Shaping a nanobody against a YafQ family toxin

A tyrosine, able to offer both an aromatic face and a hydrogen bond, sits on a strand near the N-terminus of the target, a bacterial YafQ family toxin from a type II toxin-antitoxin system. Nearby helices carry a mixture of aliphatic, polar and charged side chains. The binder is a nanobody of 115 residues, and each chain is numbered sequentially, without an antibody numbering scheme. Every structure and effect here is computed, from comparisons of predicted complexes, and none is measured.

Target sequence: MRRAKYTTRFSKDLKREGKSPNNKELELRLQPIIDLLCEDQELPPQLHDHALIGEFLGWRELHVKPDLLLIYKKVGEEWLELLRLGSHSEIFG

Starting nanobody: QLQLVESGGGLVQAGGSMRLSCAASRNIELLEMGWHRQAPGKQRELVAKIFLDWIDYADSVKGRFTISRDNTKNTVYLQMNSLKVEDTAVYYCAASYIGSGEKYWGQGTQVTVSS

Computed backbone of the complex, before any changes:
């Protein structure tokens, strides 16, 4: 089982997204996904989990909601790094 | 519904130590957790808080109190060392969802420090 590491940028992203009225109690949506990732379990297909390419090589993306992305990477066998949380434009714009 | 239950309070002599526990009914890993206290006739004040990897303490307790958590047990702790009579208060566990500011409170546990 991996341990989660929350980057400073992810923490700021979570605070920003949590203030949106569309993301009430966002922690309840996130925690089950983080648990599955830490356990290396299969994710529900509707999350559309996939690897990123190019300058983001080694990072993965999934959709917590249609336009709310979680960017993460798995480091060795011991860590899950949570890197970003936000819309496409917030993260990539 | 998030529920918080404190335990570990009681009577202790000045200079002594005590550990408070706060058991949560849900996973607390992504929540801001904290301890507050209220002495008789005073306003409730923050003692310590923890959010992800960030910890803050009130100036009056720095170096004497330590907040920690065990996410596998959904439990937050407050280790209180070098206790003073002025630490006497009801101690409350608090939890909040980030951004909303909505807080959930335990019933509180009495800590009494005698000289």
């Amino acid at each position: 089982m991996r341990r989660a590491k929350y980057t400073t940028r992810f923490s700021k992203d979570l605070k920003r997204e949590g203030k949106s009225p569309n993301n009430k109690e966002l922690e309840l949506r996130l925690q089950p996904i983080i648990d599955l990732l830490c356990e290396d379990q299969e994710l529900p297909p509707q999350l559309h989990d996939h690897a990123l390419i190019g300058e983001f090589l080694g990072w993965r993306e999934l959709h917590v909601k249609p336009d709310l992305l979680l960017i993460y990477k798995k480091v060795g066998e011991e860590w899950l790094e949570l890197l970003r949380l936000g819309s496409h434009s917030e993260i990539f714009g | 519904q998030l529920q918080l239950v404190e335990s570990g309070g009681g009577l202790v002599q000045a200079g002594g130590s005590m550990r408070l526990s706060c058991a949560a009914s849900r996973n607390i890993e992504l929540l801001e957790m904290g301890w507050h206290r209220q002495a008789p006739g005073k306003q409730r004040e923050l003692v310590a808080k923890i959010f992800l990897d960030w910890i803050d303490y009130a100036d009056s307790v720095k170096g004497r109190f330590t907040i920690s958590r065990d996410n596998t047990k959904n439990t937050v702790y407050l280790q209180m060392n070098s206790l003073k009579v002025e630490d006497t208060a009801v101690y409350y566990c608090a939890a909040s969802y980030i951004g909303s500011g909505e807080k959930y409170w335990g019933q509180g546990t009495q800590v009494t420090v005698s000289s």

Each mutant carries one swap in the binder and is compared with the reference, the best design so far. The first reference is the starting nanobody, whose position on the target cannot be predicted with confidence.

The first mutant, E29→F in CDR1, is a predicted setback. An aromatic ring replaces an acid, but neither version has a dependable pose, so no contact explains the result.

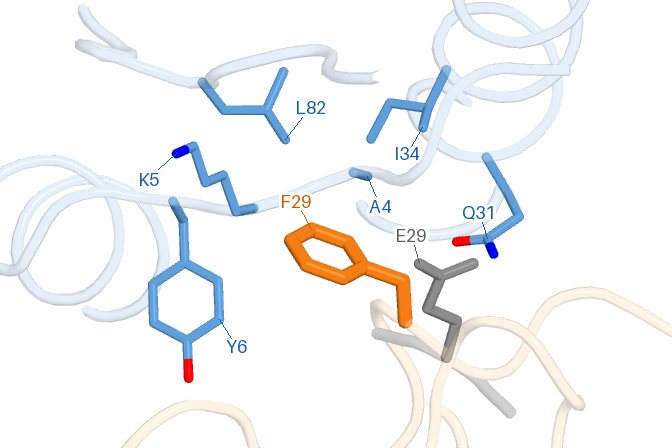
The E29→F swap, with the old side chain in gray, the new one in orange, and target residues including Y6, Q31 and I34 in blue. Dashes in these pictures mark polar contacts in a single prediction; the discussion ignores those that don't recur across predictions.

The E29→M mutant is thought to be less able to bind the target. Methionine is a more flexible hydrophobic side chain than phenylalanine, yet the complex remains uncertain, and E29 stays.

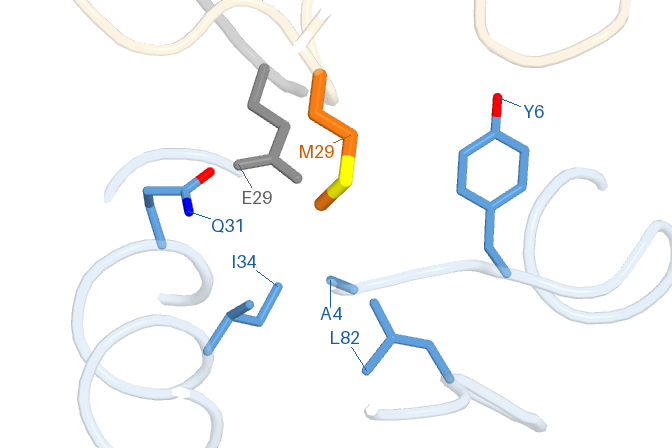
E29→M beside target A4, Y6, Q31, I34 and L82.

In CDR2, L52→K is modelled as an affinity-reducing swap. It puts a positive charge in place of a hydrocarbon side chain, with no reliable geometry to show why that matters.

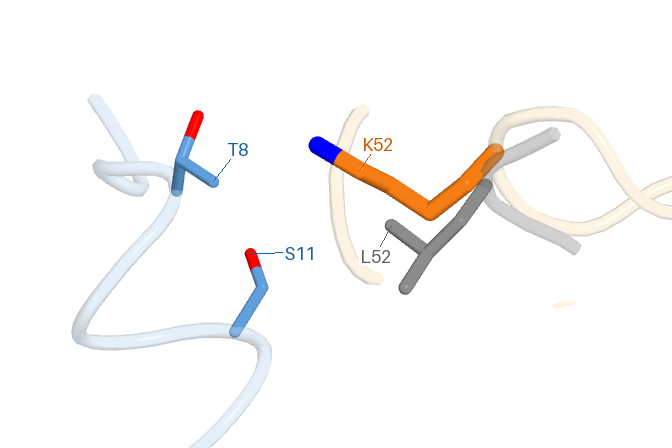
L52→K near target T8 and S11, with the old binder laid onto the new pose.

If L30→R is applied to the binder's CDR1, binding is expected to go down. This too exchanges a leucine for a long cationic side chain, and again the placement is too doubtful to interpret.

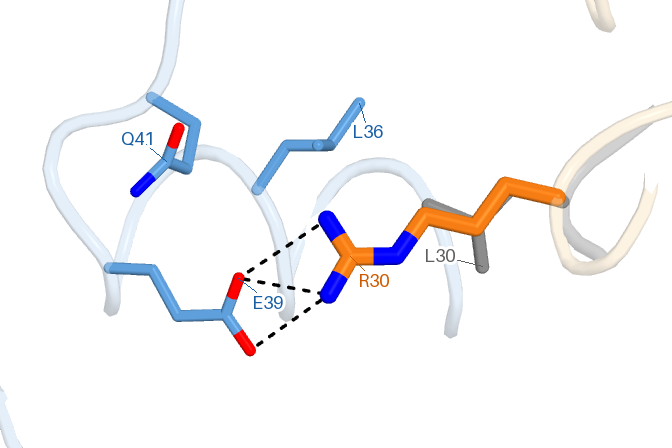
Binder L30→R near target L36, E39 and Q41, with the old binder superimposed on the new pose.

The predicted effect of R26→W, also in CDR1, is detrimental. Trading a charge for a large ring gives no settled complex, and the starting nanobody remains the reference.

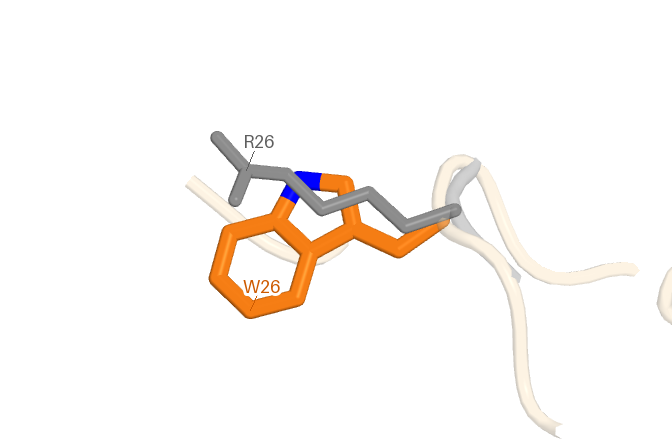
R26→W, with the old binder laid onto the new pose and no target residue close enough to draw.

The CDR3 swap G99→S is a large predicted improvement. The nanobody now takes a well-defined position, with S99 lying against target G18, K24, E25 and L26, where a loop leads into a helix. The serine forms hydrogen bonds to the backbone of target E25 and L26, and both its side chain and its backbone bond to target E27.

A small hydroxyl suits such a place, because the start of a helix exposes backbone groups that lack partners. Serine is also less flexible than glycine and may steady CDR3. This mutant becomes the reference.

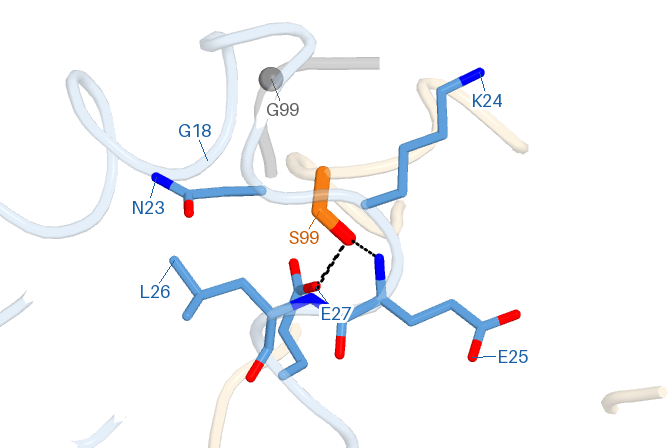
G99→S among target G18 and N23 through E27, with the old binder superimposed on the new pose.

Made with S99 present, E29→F is thought to leave the nanobody far less able to bind. In the reference, E29 rests against target Y6, the strand tyrosine, and hydrogen bonds to it and to target Q31, although it lies near the like charge of target D35. With phenylalanine the pose becomes uncertain again. In this background the polar bonds may be worth more than relief from the repulsion, and the swap is set aside.

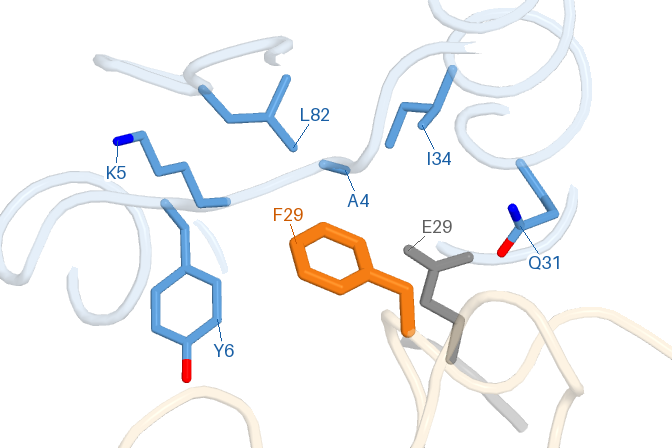
E29→F beside target A4, K5, Y6, Q31, I34 and L82.

In CDR2, D53→I is computed to enhance affinity. The aspartate touches target Y6 and hydrogen bonds to its backbone, whereas isoleucine gives up that bond and spreads across target Y6, T8 and S11. Its binder neighbour W54 also settles against target S11 and K12.

There are costs elsewhere: binder E29 loses its hydrogen bond to target Q31, binder E32 its salt bridge to target K15, and binder L52 its contact with target F10. The broader packing of CDR2 appears to outweigh them, and I53 joins S99 in the reference.

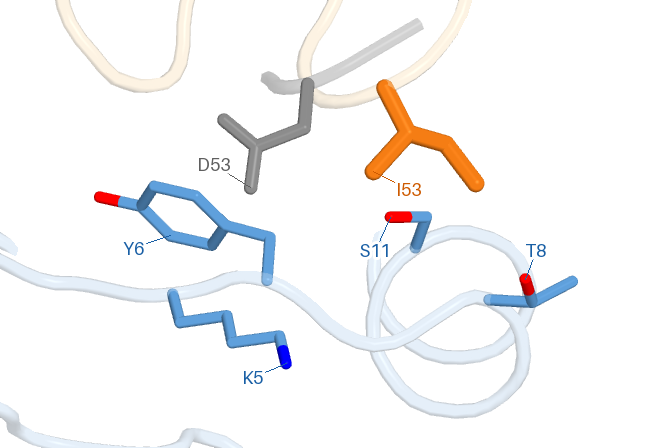
D53→I beside target K5, Y6, T8 and S11.

If L52→H is applied, predicted binding falls steeply. The leucine nestles among target Y6, S11 and L14, between strand and helix, while the histidine mutant cannot be placed reliably. Together with the earlier lysine result, this suggests that the position needs a nonpolar side chain.

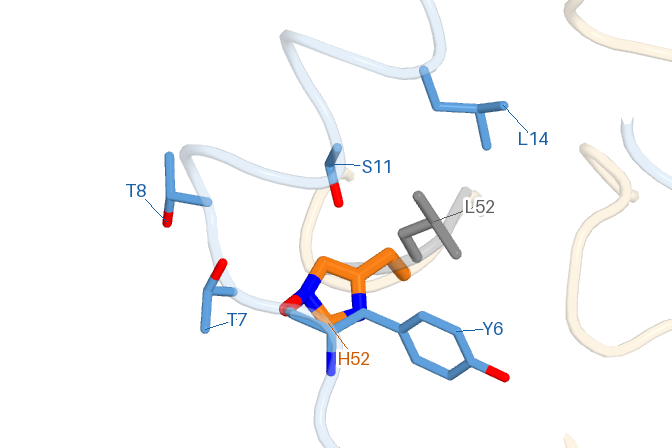
L52→H among target Y6, T7, T8, S11 and L14.

The expected effect of R26→W on the current reference is detrimental. The arginine only grazes target L28, and tryptophan finds no lasting contact. So little changes at the interface that the contacts do not account for the loss.

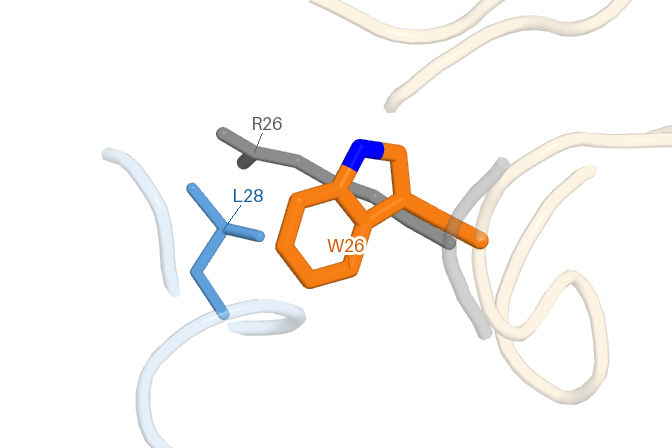
R26→W near target L28.

With both S99 and I53 present, E29→F is a predicted improvement. The glutamate here touches and hydrogen bonds to target Y6 alone. Phenylalanine reaches a hydrophobic patch made of target A4, Y6, I34 and L82, and its backbone hydrogen bonds to Y6. Binder R69, in the framework, also gains a bond to that tyrosine, while binder L30 loses touch with it and binder F51 parts from target L14. F29 is carried forward.

The same swap fares far worse in a background that differs only at binder position 53. One reading is that I53 has already cost E29 its bond to target Q31, leaving less to lose, and that firmer CDR2 packing holds the nanobody where the ring can fit. A swap that fails once can therefore be worth repeating after its surroundings change.

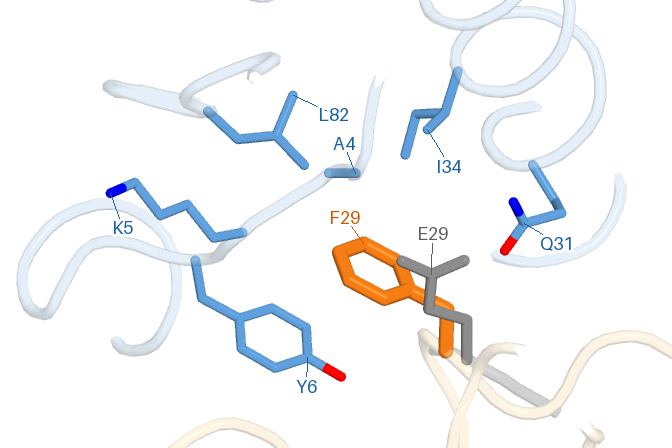
E29→F with target A4, K5, Y6, Q31, I34 and L82 around it.

The binder's L30→Y mutant is thought to be far less able to bind. The leucine lies along a target helix, against that chain's E27, L30, Q31 and I34, and with tyrosine no trustworthy pose remains. The longer, rigid ring is probably too large for a space that leucine fills well.

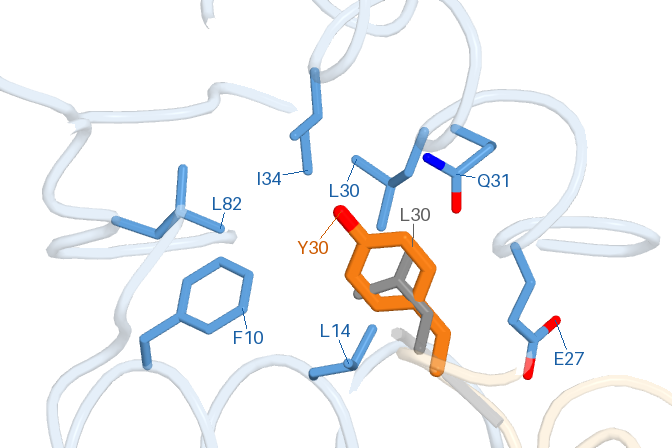
Binder L30→Y among target residues including F10, L14, E27, L30 and I34.

In CDR2, F51→Q is modelled as reducing affinity. The ring leans on target K15, and glutamine replaces that packing with a hydrogen bond to the same lysine. Lysine has a long hydrocarbon stem, and covering it may be worth more than a polar bond for which water competes.

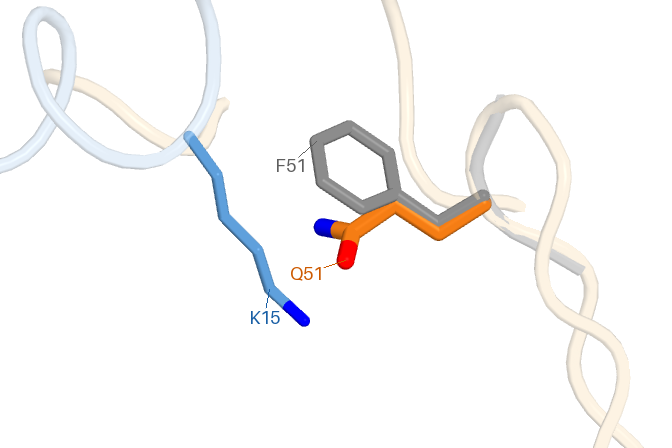
F51→Q beside target K15.

If Y97→E is made in CDR3, binding is expected to drop sharply. The tyrosine covers target E27 and L28, whereas glutamate loses that packing and brings its own negative charge close to E27. In CDR1, the backbone bond from F29 to target Y6 also disappears, which suggests that repulsion and lost packing disturb the seating of the whole nanobody.

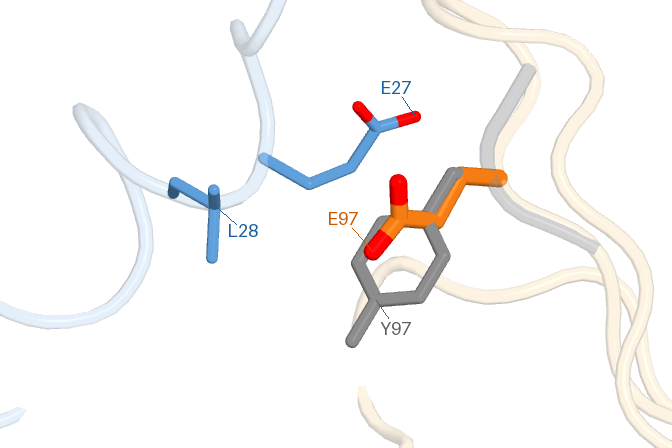
Y97→E beside target E27 and L28.

The computed effect of I53→Q on affinity is strongly detrimental. Glutamine exchanges the isoleucine's packing against target Y6, T8 and S11 for a hydrogen bond to S11 and another from its own backbone to Y6. Meanwhile binder F29 and R69 both lose their bonds to that tyrosine. Aspartate and glutamine each form hydrogen bonds here and each rank below isoleucine, so nonpolar fit seems to matter more.

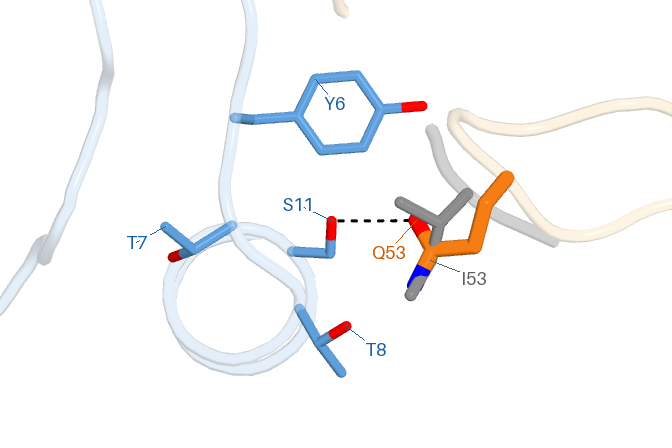
I53→Q beside target Y6, T7, T8 and S11.

The CDR3 swap I98→V is predicted to be roughly neutral. The shorter valine no longer reaches target G18 but keeps the backbone hydrogen bond to target E27. Binder S99 trades its bond to the backbone of target E25 for one to that of K24, and binder S100 adds a backbone-to-backbone bond with the same lysine. These small shifts appear to cancel, and the reference keeps I98.

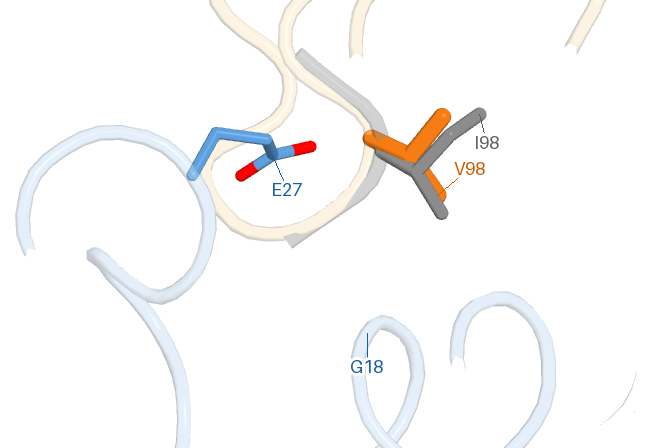
I98→V near target G18 and E27.

The best design overall combines G99→S, D53→I and E29→F. It ranks far above the starting nanobody, and its interface is predicted with confidence.

Final nanobody: QLQLVESGGGLVQAGGSMRLSCAASRNIFLLEMGWHRQAPGKQRELVAKIFLIWIDYADSVKGRFTISRDNTKNTVYLQMNSLKVEDTAVYYCAASYISSGEKYWGQGTQVTVSS

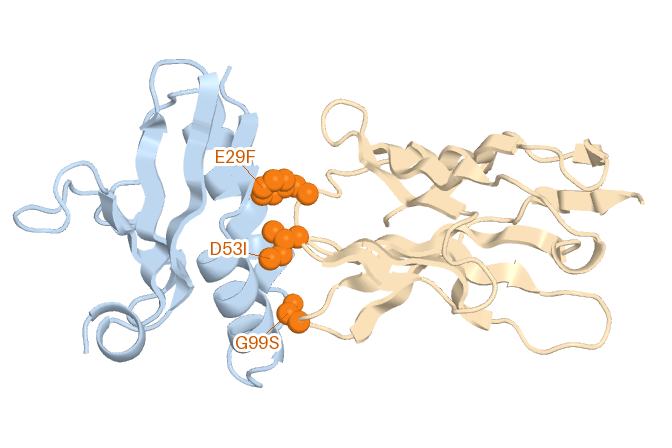
The whole final complex, with the target in pale blue, the binder in pale orange and the side chains that differ from the start as orange spheres.

Against this target, the predictions favor a small polar anchor combined with hydrophobic packing around target Y6. The anchor is serine at binder position 99, bonded to target E25 through E27 where the helix begins. Beside it, binder position 97 is best served by a ring over target E27 and L28, while position 98 bonds through its backbone and accepts isoleucine or valine. Around the target tyrosine, the preferred binder residues are leucine at 52, isoleucine at 53 and, once that isoleucine is present, phenylalanine at 29. Leucine at binder position 30 and phenylalanine at 51 extend the packing onto the helices.

The predictions disfavor glycine at the anchor, an acid facing target E27, a bulky ring or long charged side chain at binder position 30, and tryptophan at 26. They also disfavor polar side chains at binder positions 51 to 53, even those that can make hydrogen bonds to the target.